Mutating a minibinder against UPF0235 protein NIS_1507

Target, UPF0235 protein NIS_1507 from Campylobacterota (possibly a single domain): MWYKIEDDQVHMFIKAQPNASKNKIAGILGDSLKIAIKAPAVEGAANKELVKFLSKTFKVAKSDIVFASGETSKRKHIVMPYNKKIDDFIKELTQ

Starting minibinder, 91 residues: QLTEDEFWDIFVDVEDRLEDEFGVTPAQERRSDRFLKRLYDIIIRRGQDRYGITDAAALEAFLRQQFERFFNELLANGVDADEDALLRELQ

This is the structural model for those sequences.
Amino acid sequence: MWYKIEDDQVHMFIKAQPNASKNKIAGILGDSLKIAIKAPAVEGAANKELVKFLSKTFKVAKSDIVFASGETSKRKHIVMPYNKKIDDFIKELTQ
Amino acid sequence: QLTEDEFWDIFVDVEDRLEDEFGVTPAQERRSDRFLKRLYDIIIRRGQDRYGITDAAALEAFLRQQFERFFNELLANGVDADEDALLRELQ
């Protein structure tokens, strides 16, 4: 499962794809959400751009977006507050 | 005059530009992000018109003004910086 909701937080399991021409949610692949990231394949740059993209997309402050694990790995475990924008996104994507 | 969604999109873009422009280091980044989020919350709670925010340019100008004060406080005082005092002045 690419997400779970626990204690008013959403846990997302994300495969970030750097070197993209634009930031884009590219769909579900197995147990992960694929996100294309407009940043070089340098760990800090891609993570910073991913956080900015998630912040704009889901209306969550950058300071509330936490890497639970995966800052250096292919499959990133990200935790952020659950909100209506995230709820609408999950419903749209899974229906 | 900015909708909630417009305000947030502009705020996130301006936040990124200001941190780049002022040369916010990785060590300062989380503190800078928290300051800007608290500033956002104040503007939303008290109303855009109270701070003269009528459009995107006015929003950016106001955020720049307050961020300059924050960053100067940070440069002068480091870990002892009192950004809470700056935010209290707006309330």
């Amino acid at each position: 499962m690419w997400y779970k909701i626990e204690d008013d937080q959403v846990h997302m399991f994300i495969k970030a794809q750097p070197n993209a021409s634009k930031n884009k949610i590219a769909g579900i692949l197995g147990d992960s959400l694929k996100i294309a990231i407009k940043a070089p394949a340098v760990e800090g740059a891609a993570n910073k751009e991913l956080v900015k993209f998630l912040s704009k997309t889901f209306k969550v402050a950058k300071s509330d977006i936490v890497f639970a694990s995966g800052e250096t790995s292919k499959r990133k475990h990200i935790v952020m507050p659950y909100n209506k924008k995230i709820d609408d996104f999950i419903k749209e994507l899974t229906q | 005059q900015l909708t909630e969604d417009e305000f947030w999109d502009i705020f996130v873009d301006v936040e990124d530009r200001l941190e780049d422009e002022f040369g916010v280091t990785p060590a300062q980044e989380r503190r800078s992000d928290r300051f800007l989020k608290r500033l956002y919350d104040i503007i939303i709670r008290r109303g855009q018109d109270r701070y003269g925010i009528t459009d995107a340019a006015a929003l950016e100008a106001f955020l720049r003004q307050q961020f300059e004060r924050f960053f100067n406080e940070l440069l002068a005082n480091g870990v002892d910086a009192d950004e809470d005092a700056l935010l209290r002045e707006l309330q």

The target site is rich in lysine: K48, K52, K56 and K62 lie in helices, while K59, V60 and A61 lie in a loop. The binder meets it with the acidic side chains, W8 and V12 of helix 1, and with part of helix 2. All complexes here are computer models, and the outcomes drawn from them are predicted rather than measured.

Each step mutates the template, meaning the best binder so far, and is compared with it. In every contact, the binder residue is named before its target partner.

Step 1. Is it correct to say that E15Q+F62L outperforms the template in predicted binding? Result: Yes, it does, and it becomes the template. In helix 1, E15 rests against target K62, whereas Q15 only grazes it. Binder position 62, in helix 3, has no stable target contact either way. Elsewhere, D5 gains a salt bridge to K85, D16 another to K62, and D33 a hydrogen bond to the S63 backbone. These may explain the gain, but neither mutation can be credited alone.

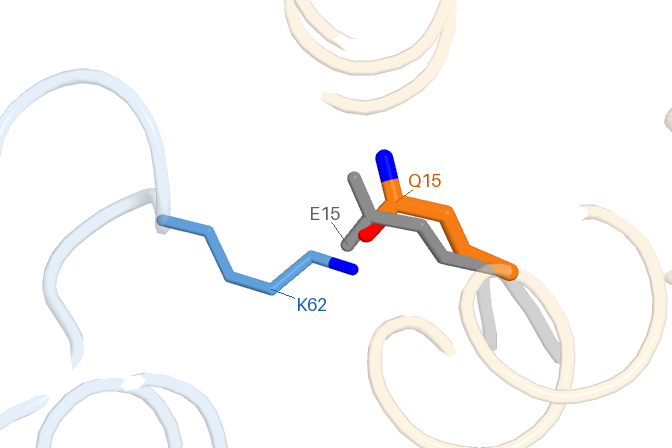
E15Q beside target K62, with the old side chain gray, the new one orange and target residues blue. Only one of the repeated predictions is pictured each time, with dashes for its possible hydrogen bonds; some don't hold up in repeat predictions, and the text doesn't count them.

Step 2. If E19A is introduced, what happens to binding? Result: Predicted binding stays about level, and the template is kept. Alanine removes the helix 1 salt bridge from E19 to K62, and D5 loses its bridge to K59. E29 now pairs with K62, which may compensate.

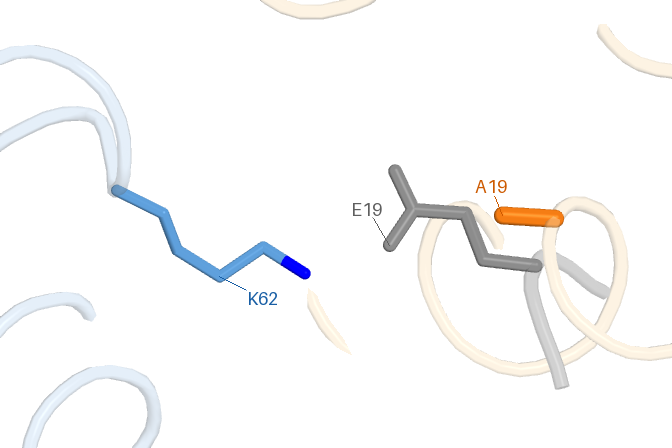
E19A beside target K62.

Step 3. Might D9L be expected to bind more poorly? Result: No; similar binding is expected, so the template stands. Aspartate and leucine both lie against target K56 from this helix 1 position, suggesting that the contact does not require a negative charge.

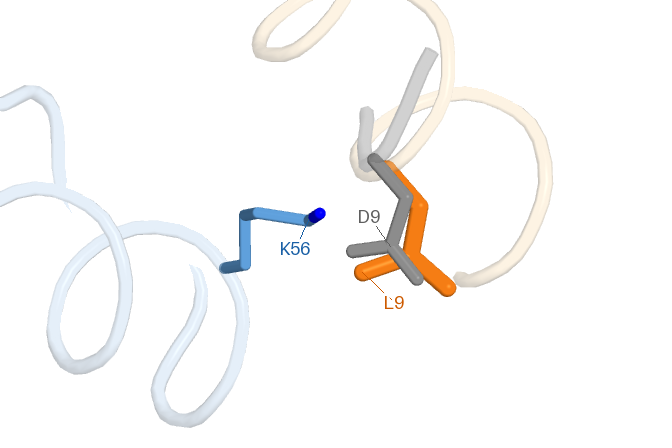
D9L with target K56.

Step 4. Does V12E+D20N outperform the template? Result: No; it is predicted to underperform by a wide margin. In the template's helix 1, V12 leans on K56 and D20 pairs with K48. The variant cannot be placed reliably, so its contacts are unknown. Putting charge at a nonpolar contact or neutralizing a salt bridge could each be responsible.

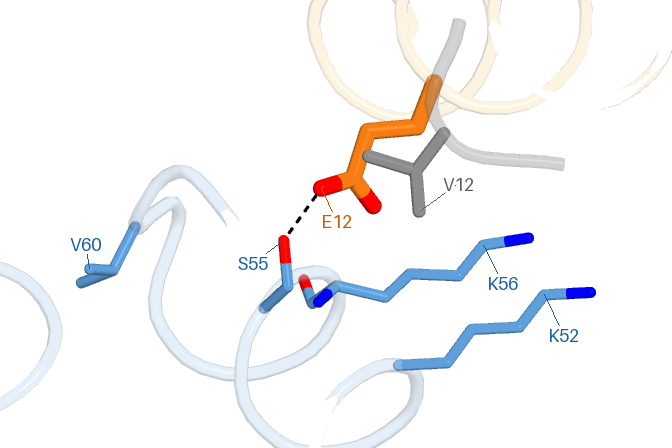
V12E among target K52, S55, K56 and V60.

Step 5. What happens to binding with V12W+D33A? Result: Predicted binding falls sharply, and no dependable complex emerges. In the template, D33 of helix 2 hydrogen-bonds to S63 and to the backbone of K62 and S63. An alanine side chain cannot do this, and tryptophan may crowd the spot where V12 meets K56. The two effects cannot be separated.

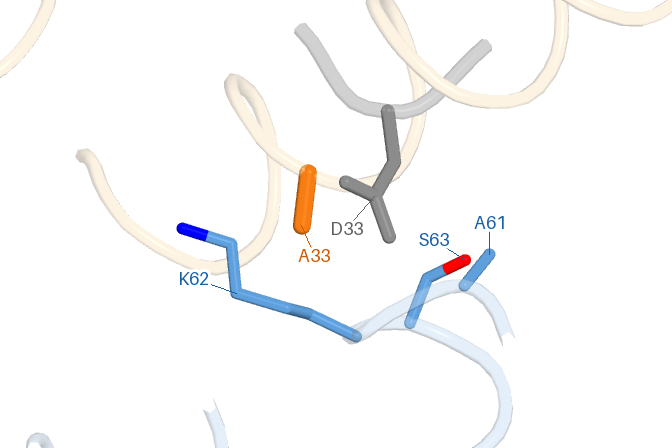
D33A beside target A61, K62 and S63.

Step 6. Might W8V be expected to bind more poorly? Result: Yes, far poorer binding is expected. W8, in helix 1, hydrogen-bonds to the S55 backbone and lies across K59, V60 and A61. Valine has neither the broad ring nor its NH donor, which probably explains why the model finds no convincing placement.

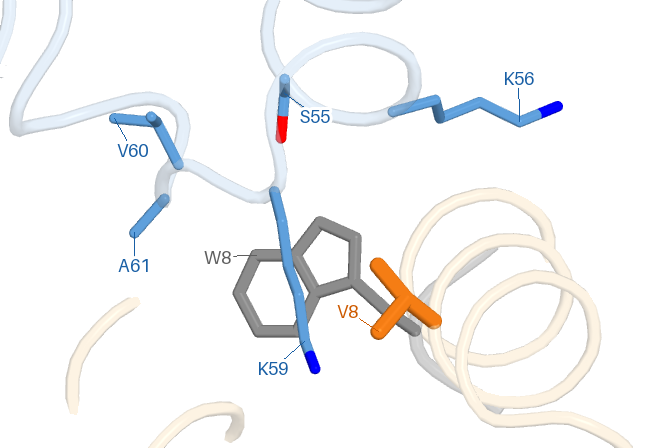
W8V, laid onto the template's pose, with target S55, K56, K59, V60 and A61.

Step 7. Is it correct to say that E4L+D33F outperforms the template? Result: No; it is predicted to underperform. Leucine removes the helix 1 salt bridge from E4 to K59. F33 still touches K62 and S63, but without aspartate's hydrogen bonds. Among other shifts, E19 loses its bridge to K62 while D16 gains one to K48. Lost polar contacts at either mutated position could account for the decline.

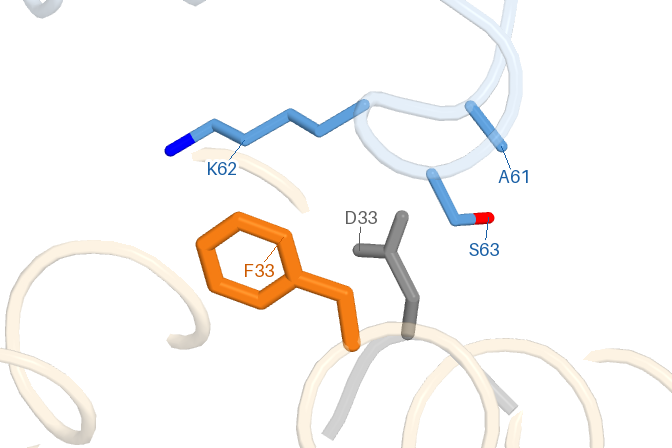
D33F with target A61, K62 and S63.

Step 8. If D9R is introduced, what happens to binding? Result: Predicted binding decreases. D9 rests on K56, whereas R9 brings a positive charge near K85, and K37 loses its salt bridge to D64. Since neutral leucine is tolerated here, repulsion is a likelier cause than loss of the acid.

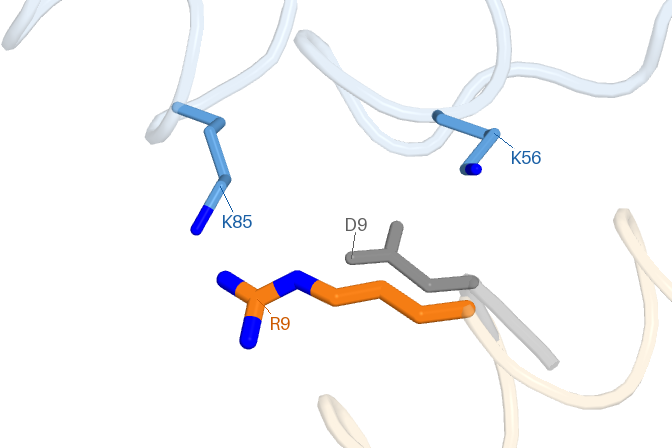
D9R with target K56 and K85.

Step 9. Might D16P+Y40F be expected to bind more poorly? Result: Yes, much poorer binding is expected, with no trustworthy binding geometry. In the template, D16 of helix 1 forms salt bridges to K52 and K62, while Y40 of helix 2 only brushes K59. Proline removes the charge and may distort the helix, making it the likelier cause, though it is not tested alone.

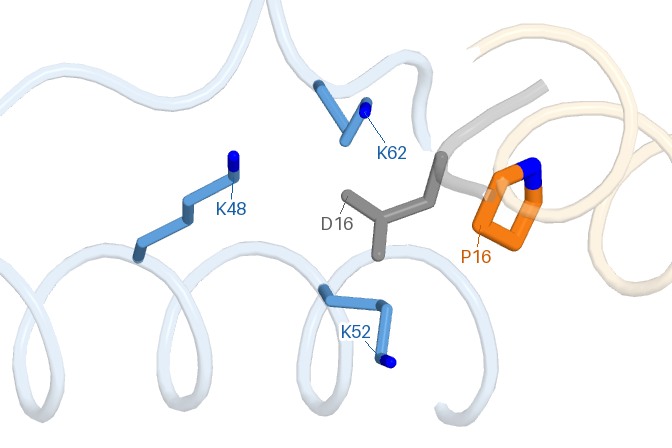
D16P among target K48, K52 and K62.

Step 10. Does E19Y+D33S outperform the template? Result: No; its predicted binding is weaker. Y19 lacks the salt bridge to K62, and S33 keeps only a glancing contact with S63 in place of aspartate's hydrogen bonds. Because E19A is tolerated, suspicion falls on D33S, although tyrosine may carry its own cost.

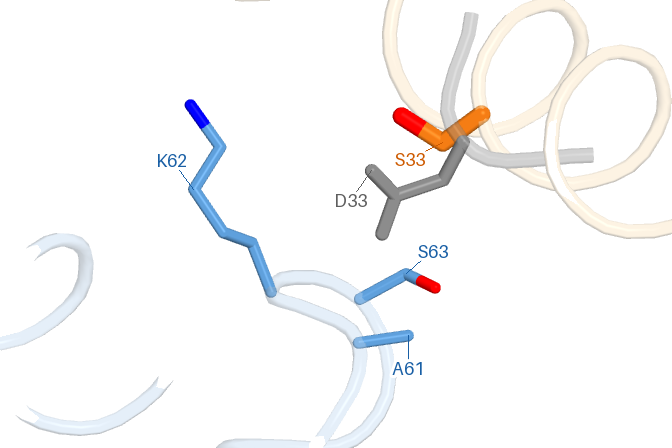
D33S beside target A61, K62 and S63.

Step 11. What happens to binding with D13E? Result: Predicted binding stays about the same, and the template is unchanged. The longer acid preserves the salt bridges from helix 1 to target K52 and K56, so either length seems to serve. K37 loses contact with A61 at no evident cost.

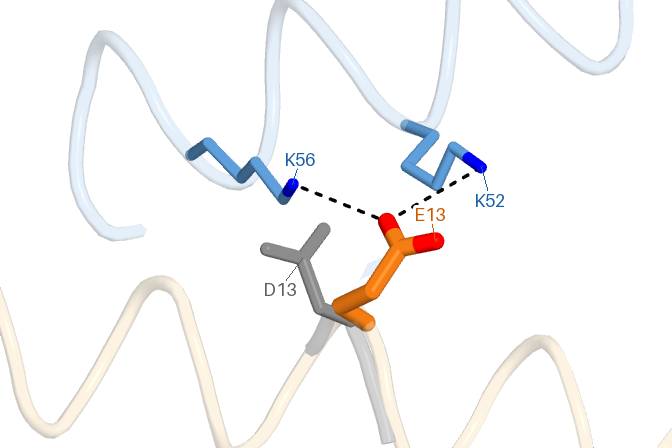
D13E with target K52 and K56.

Step 12. Might Q15M be expected to bind more poorly? Result: Yes, poorer binding is expected. M15 settles against K62, which Q15 only grazes, so the local contact does not explain the decline. The loss of the salt bridge from K37 to D64 may contribute.

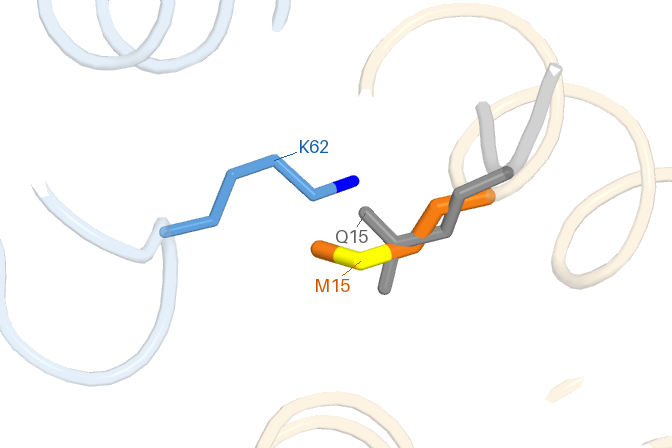
Q15M beside target K62.

Step 13. Is it correct to say that D16F outperforms the template? Result: Yes; it is predicted to bind far better and becomes the template. D16's salt bridges to K52 and K62 give way to a ring nestled among K48, V51, K52 and K62. Lysines have long hydrocarbon stems, and with V51 these probably offer a nonpolar patch. V12 also gains contact with S55, Q15 closes on K62, and E29 pairs with K62. The improvement comes despite lost polar links, including that from K37 to D64.

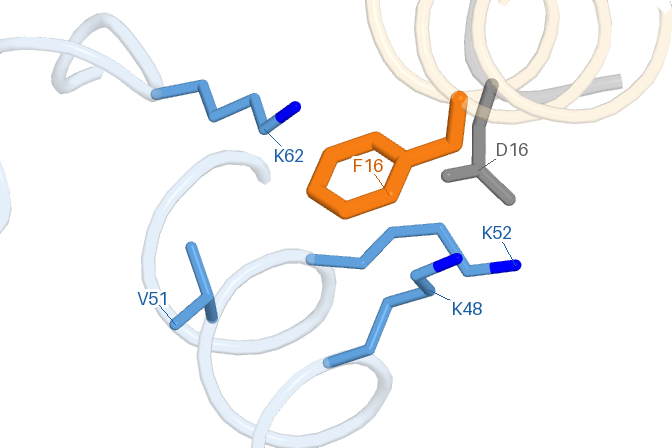
D16F among target K48, V51, K52 and K62.

Step 14. If F16L is introduced, what happens to binding? Result: Predicted binding drops steeply, and the binder's placement becomes uncertain. Leucine is also nonpolar, but it is smaller and branched. Spanning target K48, V51, K52 and K62 appears to depend on phenylalanine's size or flat shape.

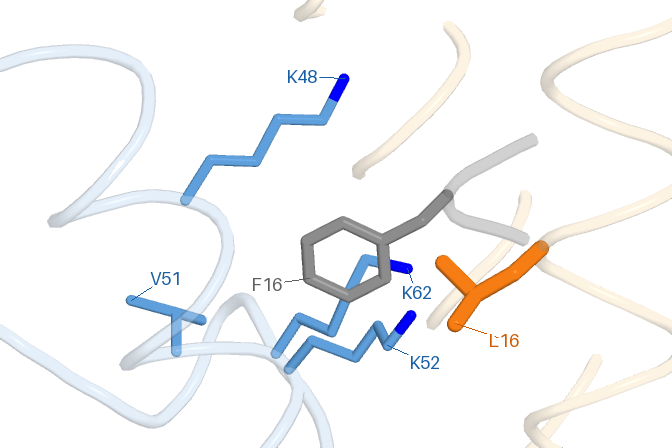
F16L with target K48, V51, K52 and K62.

Step 15. Might E29P be expected to bind more poorly? Result: Yes, far poorer binding is expected. The helix 2 salt bridge from E29 to K62 disappears, as does that from D33 to K62, and P29 makes no lasting target contact. Besides removing a charge, proline may disturb the helix that positions both acids.

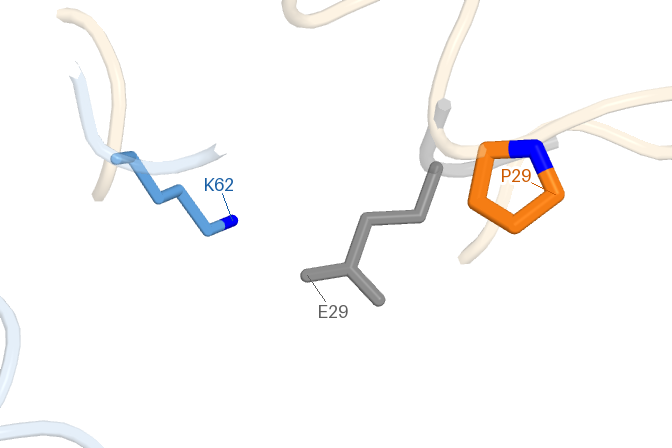
E29P beside target K62.

Step 16. Does S32L outperform the template? Result: Yes; it is predicted to bind better and becomes the template. Neither serine nor leucine at this helix 2 position touches the target consistently, so direct contacts do not explain the gain. K37 regains its salt bridge to D64, perhaps because leucine, which favors helices more than serine does, steadies helix 2.

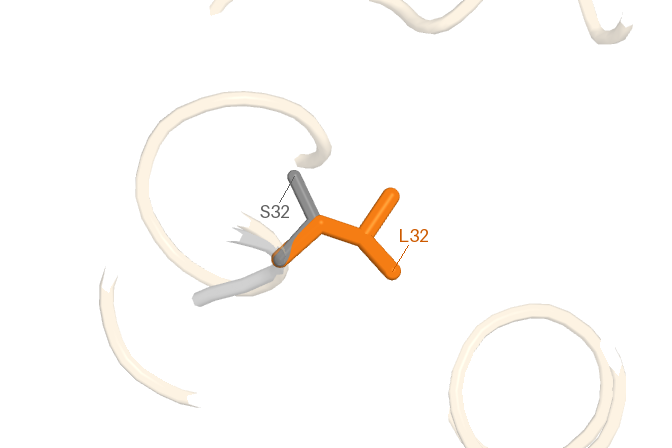
S32L, with no target residue close enough to be drawn.

The best design overall carries E15Q+D16F+S32L+F62L and has a confidently modelled interface. It is predicted to bind far better than the starting design.

Final sequence: QLTEDEFWDIFVDVQFRLEDEFGVTPAQERRLDRFLKRLYDIIIRRGQDRYGITDAAALEALLRQQFERFFNELLANGVDADEDALLRELQ

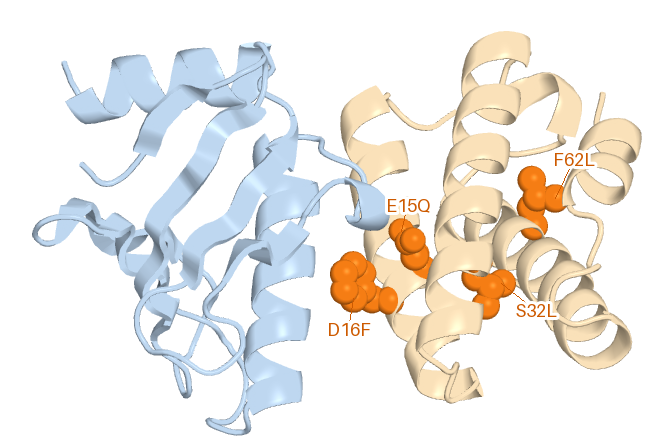
The final complex, with the target pale blue, the binder pale orange and side chains that differ from the start as orange spheres.

Against this target, the predictions favor two aromatic anchors on binder helix 1. W8 covers the target's K59–A61 loop and hydrogen-bonds to the S55 backbone, while F16 lies among V51 and the neighboring lysines. Between the anchors, the small nonpolar V12 meets S55 and K56, though its replacements are tested only alongside other mutations.

Around this core, the models favor acids facing the target's lysines: D5 to K59, D13 to K56, D20 to K48, and E29 and D33 to K62. Every variant replacing D33 fares worse, always with a second mutation present. Binder K37 supplies the opposite charge for target D64. Glutamine is preferred to methionine at binder position 15, and leucine at 32 seems to help indirectly. D9L, D13E and E19A make little difference on the template where they are tried.

The predictions argue against smaller aliphatic side chains at either anchor, positive charge at binder position 9, and proline in the contacting helices. With less certainty, they also disfavor bulk or charge at binder position 12.